Interviewer: The target is RNA 2',3'-cyclic phosphodiesterase from Pseudonocardiaceae.

Target sequence: MTARARLFSALLPSPTATESLRRWLGARSRADDRLRWIPARQWHVTLGFYGSDLPDERVAWLRERLRGAVAPTLWLAGGGSFPGVLWTGVHGHGLPELAGAVRPRGEERPFRAHLTLARGHAPAALAAWARALADYRGPRWTPGEVVLLRSDPADPADPADPAGTGPRYTPVERFPLSGTAS

Starting minibinder: MDYDDEDVRAAIDLAQQLAPEYLDPDRVFTVVYVNAEEGIYSILTFYAAVEDGRWVFTLLGQRRHRLRRR

Folding the sequences together gives this model.
């Protein structure tokens, strides 16, 4: 019997795209901003959110929806802030089509690609970082797969983490994408 | 709804995606949006409500700046 898990599908930035953004952020880092930065190993572009779901059933569903799916070509640039969240923009061709293929039934929210960089209740810092991102434009990459991720909460028995350590993400399954029209 | 401005549409799309986790209903909130490809920096102010189980966002104000890059 398969237990329910909090699941979402995503694209991961390439090592080159990741290093570009990590270096750009690091050159501008301030030790006293009160943001909880997402570690680069957890950076992702969410395609579909499935909530509490049965992994085996979602894997089978995604395998069918992604049969023959074509890899998009993407780059990160710009960004913005939302209350409590800093993000960078995701650009490219083919991404809305891919997101549409993995959209769960009944989802009425529009797709808008983004990559979350940081969280925190620090509006001035979020706004300042969002403005700085006007100068960021990363290299192109073409992801070779969609990844289904399980989101696990921080250990609820660890009260010593007041910094609000975010969820942990674990790959459940990977789905190859077809070659690009590069 | 029928907003043609890319910054407003992007902000509304993101608000619809993120609201359950980050917003409270019956409050004003601000989005900063930066489109590096077009050199646009926007500050957008919305009112958030929940009507019949759906998030509804009303644009209250916007300030748009061209980023000075030459």
């Amino acid at each position: 019997m398969t237990a329910r898990a909090r699941l979402f599908s995503a694209l991961l930035p390439s090592p080159t795209a990741t290093e570009s953004l990590r270096r750009w952020l690091g050159a501008r880092s301030r030790a006293d901003d009160r943001l909880r930065w997402i570690p680069a190993r957890q950076w992702h572009v969410t395609l579909g959110f499935y909530g509490s779901d049965l992994p085996d059933e979602r894997v089978a569903w995604l395998r069918e929806r992604l049969r023959g799916a074509v890899a998009p070509t993407l780059w990160l640039a710009g960004g913005g802030s939302f209350p409590g969240v800093l993000w960078t923009g995701v650009h490219g061709h083919g991404l809305p089509e891919l997101a549409g293929a993995v959209r769960p039934r009944g989802e009425e929210r529009p797709f808008r690609a983004h990559l979350t960089l940081a969280r925190g209740h620090a509006p001035a810092a979020l706004a300042a970082w969002a403005r700085a991102l006007a100068d960021y434009r990363g290299p192109r990459w073409t992801p070779g797969e969609v990844v289904l991720l399980r989101s696990d909460p921080a250990d609820p028995a660890d009260p010593a983490d007041p910094a609000g350590t975010g969820p942990r993400y674990t790959p459940v399954e990977r789905f190859p994408l077809s070659g690009t029209a590069s | 709804m029928d907003y043609d401005d890319e910054d407003v549409r992007a902000a509304i799309d993101l608000a619809q995606q993120l609201a359950p986790e980050y917003l409270d209903p019956d409050r004003v909130f601000t989005v900063v949006y930066v489109n590096a490809e077009e050199g646009i920096y926007s500050i957008l102010t919305f009112y958030a409500a929940v009507e019949d189980g759906r998030w509804v966002f009303t644009l209250l104000g916007q300030r748009r700046h061209r980023l000075r890059r030459r």

Designer: All structures and binding effects here are computed predictions, not laboratory measurements.

Interviewer: In the first trial, is binding lost with Y22W/F29H/Y33L/E37K?

Designer: Yes, predicted binding declines sharply, with no reliable pose. Binder Y22, in the first helix, had touched target F82 and V85 and hydrogen-bonded to R119. On the binder's first strand, F29 lay against target F82 and P83, and Y33 against W87. Binder loop residue E37 paired with target R137, which lysine would probably repel. No single edit can be blamed.

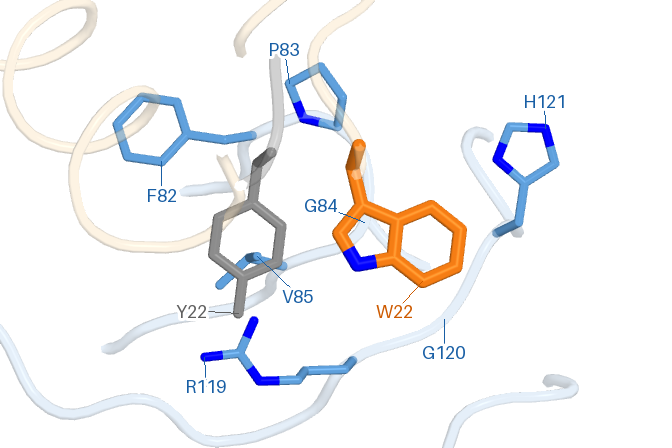
Y22W near target F82, V85 and R119, with the old side chain gray, the new one orange and target residues blue. These views use one predicted model apiece and draw its polar contacts as dashes; the text follows the consensus of the predictions, so the two can differ.

Interviewer: What's the binding outcome of V34A?

Designer: A predicted improvement, making this the best design so far. This first-strand position keeps its backbone hydrogen bond to target G79 and its contact with A134, and now reaches L133. Alanine may let the strand settle closer, apparently outweighing the loss of binder E37's bonds to target W75 and R137.

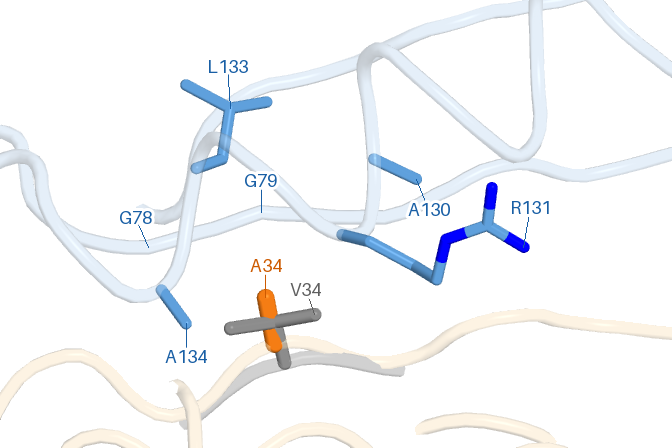
V34A beside target G79, L133 and A134.

Interviewer: Predict the consequence of R9K/L14R/A15P/Y41E for target engagement.

Designer: Probably far weaker engagement, as no convincing pose emerges. In the binder's helix, R9 only grazed the target, but L14 nestled against target W87, R112 and H114, and A15 against F82. Second-strand Y41 touched target R131. Arginine beside target R112 could be repelled, and proline could disrupt the helix, though neither is tested alone.

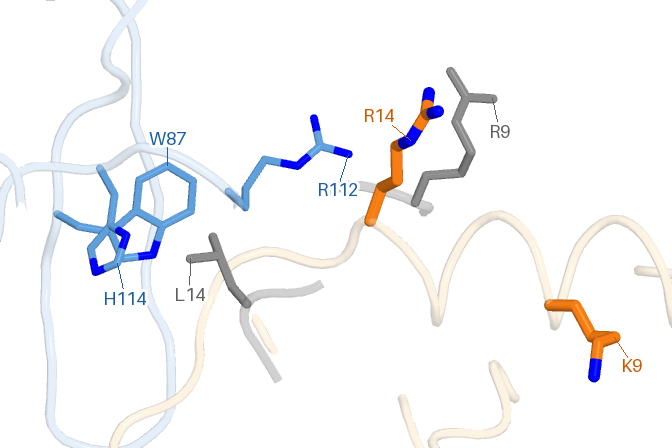
L14R and R9K overlaid on the earlier pose, near target W87, R112 and H114.

Interviewer: How is the thermodynamic favourability of binding affected by A15K?

Designer: It is predicted to drop steeply, leaving no dependable pose. Binder A15 sat against the ring of target F82. A long, charged side chain probably cannot fit that snug, nonpolar spot.

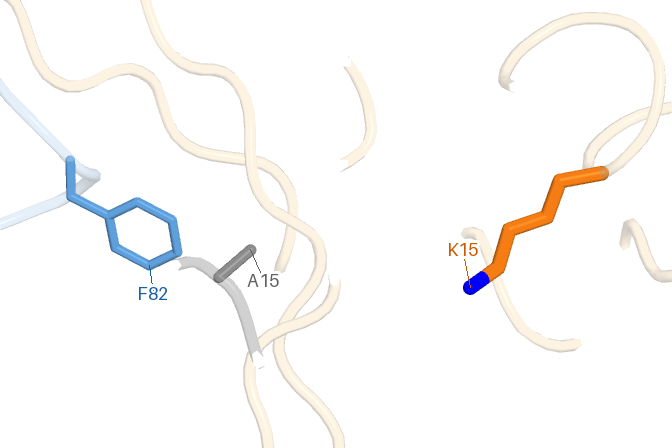
A15K overlaid on the earlier pose, beside target F82.

Interviewer: Is binding lost with Q62L?

Designer: No, it's predicted to be preserved. Neither residue at this third-strand position makes lasting contact with the target, and the edit isn't kept.

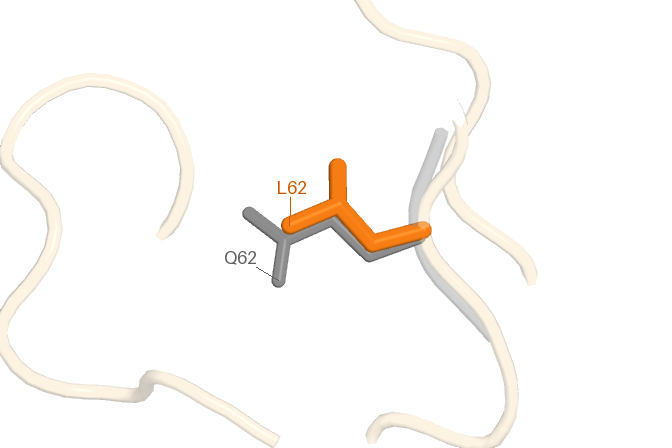
Q62L, with no target residue close enough to draw.

Interviewer: What's the binding outcome of Q17Y/V32I/I40K/Y41R?

Designer: A large predicted reduction. The binder's helical Y17 still hydrogen-bonds to the target backbone at R109 and P110. First-strand I32 keeps its backbone pairing with target S81 but loses a further bond there and its contact with R131. On the second strand, K40 gives up a faint touch on target A134, while R41 puts positive charge against R131. That may be unfavourable, but the edits' effects can't be separated.

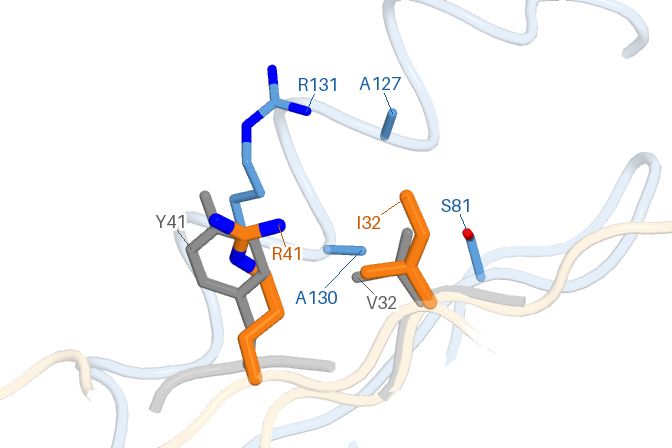
V32I and Y41R near target S81, A127, A130 and R131.

Interviewer: Predict the consequence of D13E/L14I/L18Y/I40V for target engagement.

Designer: Probably stronger engagement, and this becomes the best design so far. In the binder's helix, L18 touched only target F82, whereas Y18 also reaches V85, W87 and H114 and hydrogen-bonds to T116. Its ring and hydroxyl seem suited to this partly polar pocket. Binder E13 keeps the salt bridge to target R112, I14 keeps leucine's contacts, and V40 remains peripheral. Y18 changes the contacts most, but the gain belongs to the set.

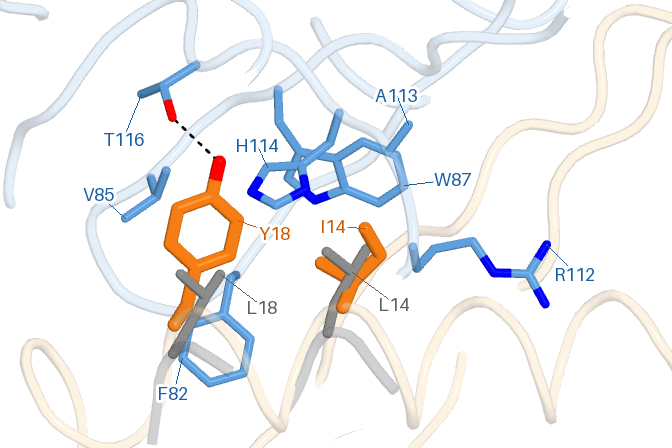
L14I and L18Y among target F82, V85, W87, R112, H114 and T116.

Interviewer: How is the thermodynamic favourability of binding affected by A19E?

Designer: It goes down in the prediction. The binder's helical A19 brushed target F82, while glutamate finds no stable partner, and nearby binder Y22 loses F82 and V85. The charge may unsettle the helix over this hydrophobic patch.

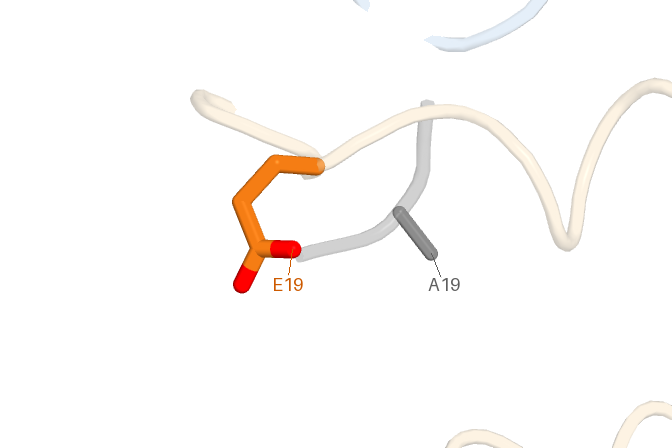
A19E with the old binder overlaid on the new pose and no target residue close enough to draw.

Interviewer: Is binding lost with L67Y?

Designer: No, predicted binding holds about level, so leucine stays. This loop residue near the binder's end touched target A134 and D135, and tyrosine adds R131 and A132. Extra contact along that target helix brings no clear benefit.

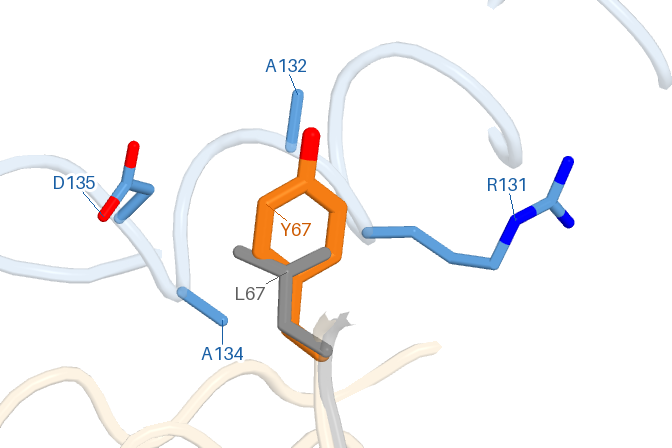
L67Y beside target R131, A132, A134 and D135.

Interviewer: What's the binding outcome of V31F?

Designer: A severe predicted reduction. First-strand V31 fitted against target S81 and F82, while phenylalanine shifts to F82 and P83. Binder F29 loses target F82, and binder V32 loses a hydrogen bond to S81. The ring probably crowds the place where binder and target strands pair.

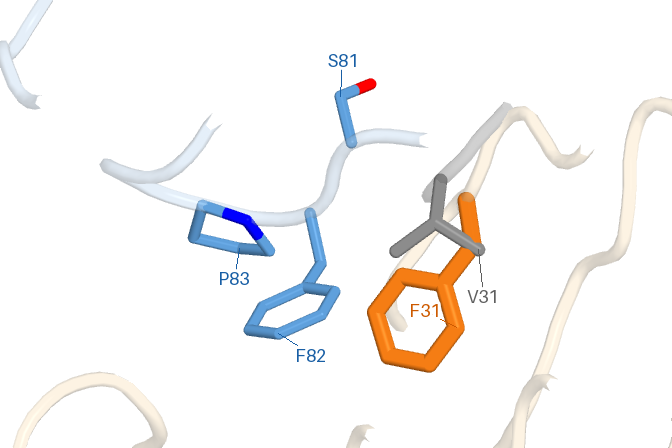
V31F against target S81, F82 and P83.

Interviewer: Predict the consequence of L67F for target engagement.

Designer: Probably no change, and it isn't carried forward. Like tyrosine, phenylalanine extends this loop's reach to target R131 and A132. The position seems tolerant of large rings, with or without a hydroxyl.

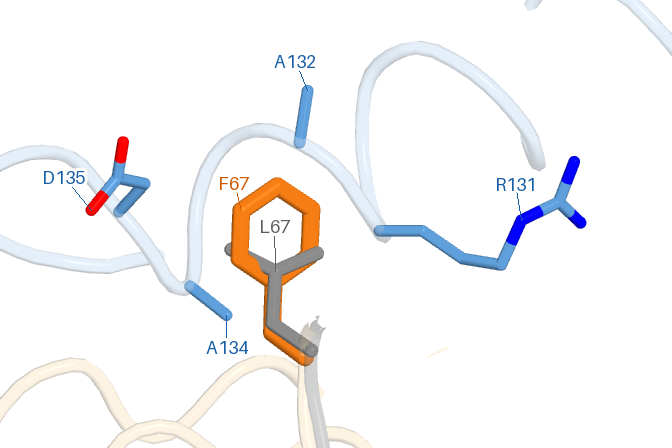
L67F beside target R131, A132, A134 and D135.

Interviewer: How is the thermodynamic favourability of binding affected by I14V/V31A/A34F/R54E?

Designer: It is predicted to fall a long way. The smaller binder residues lose reach: V14 no longer meets target H114, and A31 leaves F82 and scarcely reaches S81. Bulky F34 trades target L133 for G78. On the binder's third strand, R54E turns a salt bridge with target E108 into a meeting of like charges. Any of these could contribute.

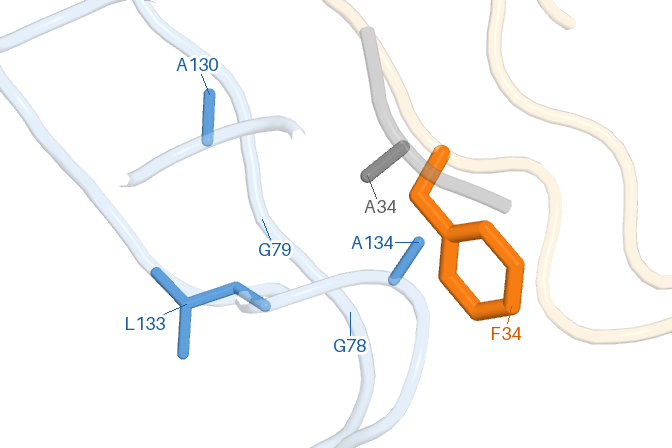
A34F near target G78, G79, L133 and A134.

Interviewer: Is binding lost with Y18K/V32I/E38A/Q62L?

Designer: Yes, predicted binding declines. Binder K18 hydrogen-bonds to target H114 and T116 but loses V85 and W87, suggesting that polar bonds can't replace the ring's coverage. Binder I32 again drops a bond to target S81, so the cause may be shared. Loop position 38 and strand position 62 have no persistent target contacts before or after.

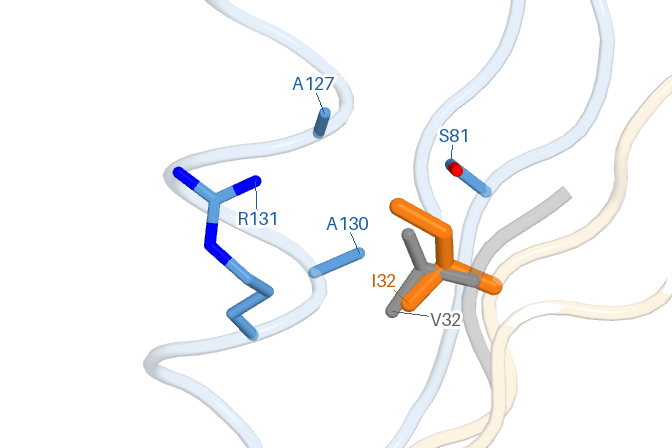
V32I beside target S81, A127, A130 and R131.

Interviewer: What's the binding outcome of G39L?

Designer: No meaningful predicted shift, so glycine remains. On the binder's second strand, G39 skimmed target A134, and leucine only adds glancing contact with D135 and R137. It probably lies too near the rim to matter.

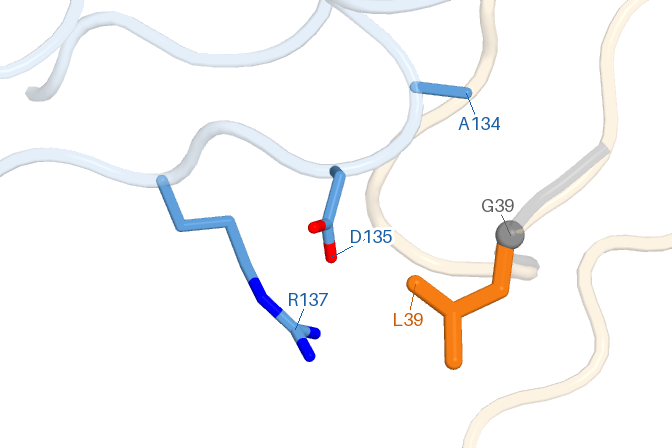
G39L near target A134, D135 and R137.

Interviewer: Predict the consequence of Q17M/Y18H/L23K/F29Y for target engagement.

Designer: Probably weaker engagement. Binder M17 spreads across target P110, F111, R112 and H114, but H18 has only a hydrogen bond to H114 in place of tyrosine's broad contact. The binder's loop residue K23 loses target F82 and P83, and Y29 loses F82. Together, these edits seem to strip too much cover from F82.

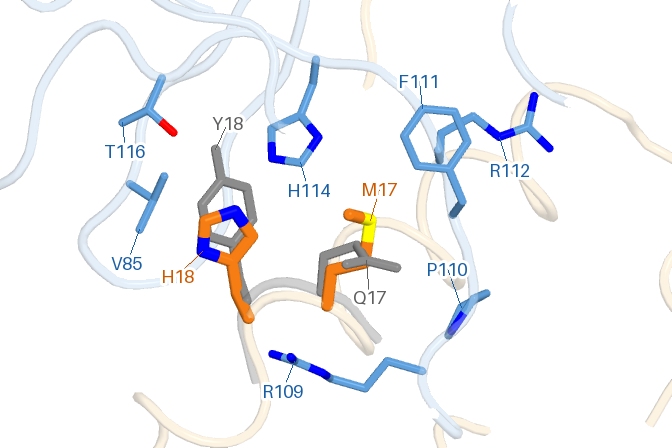
Y18H and Q17M near target P110, F111, R112, H114 and T116.

Interviewer: How is the thermodynamic favourability of binding affected by I14F?

Designer: The prediction is that it goes down. Phenylalanine touches the same target residues, W87, R112 and H114, but binder Y18 loses W87 and binder Q17 loses H114. The larger ring may displace its helical neighbours.

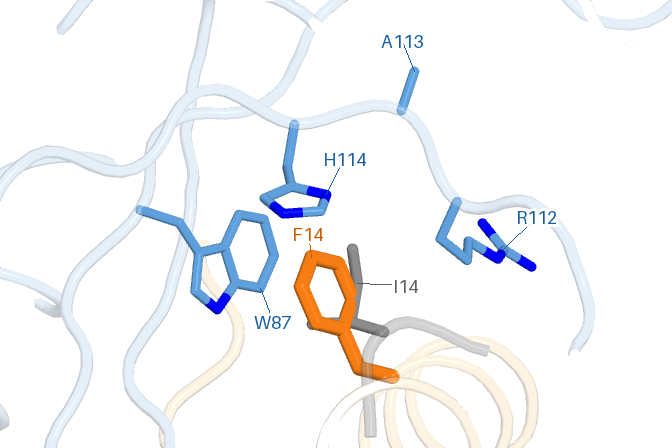
I14F against target W87, R112 and H114.

Interviewer: Which design is best overall?

Designer: The one combining V34A with D13E/L14I/L18Y/I40V. It is predicted to bind far better than the start, with a confidently modelled interface.

Its sequence: MDYDDEDVRAAIEIAQQYAPEYLDPDRVFTVVYANAEEGVYSILTFYAAVEDGRWVFTLLGQRRHRLRRR

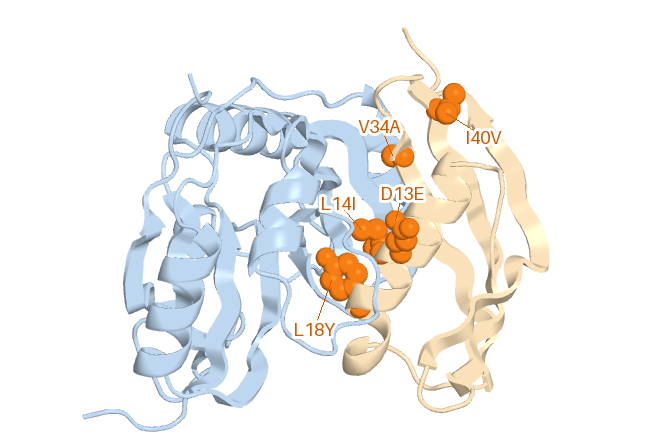
The whole final complex, with the target pale blue, the binder pale orange and side chains that differ from the start as orange spheres.

Interviewer: What does this target want from a binder?

Designer: The predictions favour a helix and strand that together enclose target F82. That means small alanines at binder positions 15 and 19, valine at 31, and hydrophobic cover from L23 and F29. They favour tyrosine at 18, reaching target W87 and T116, with Y22 alongside and a medium aliphatic residue at 14. Binder V32 and A34 pair their backbones with target S81 and G79, and alanine is preferred to valine at 34. The best design also sets acidic E6 and E13 against target R112, and basic R54 against target E108, though no trial isolates those pairs.

The predictions argue against charge at binder positions 15 and 19 and phenylalanine at 14 or 31. The substitutions tried at 39, 62 and 67 offer no clear gain.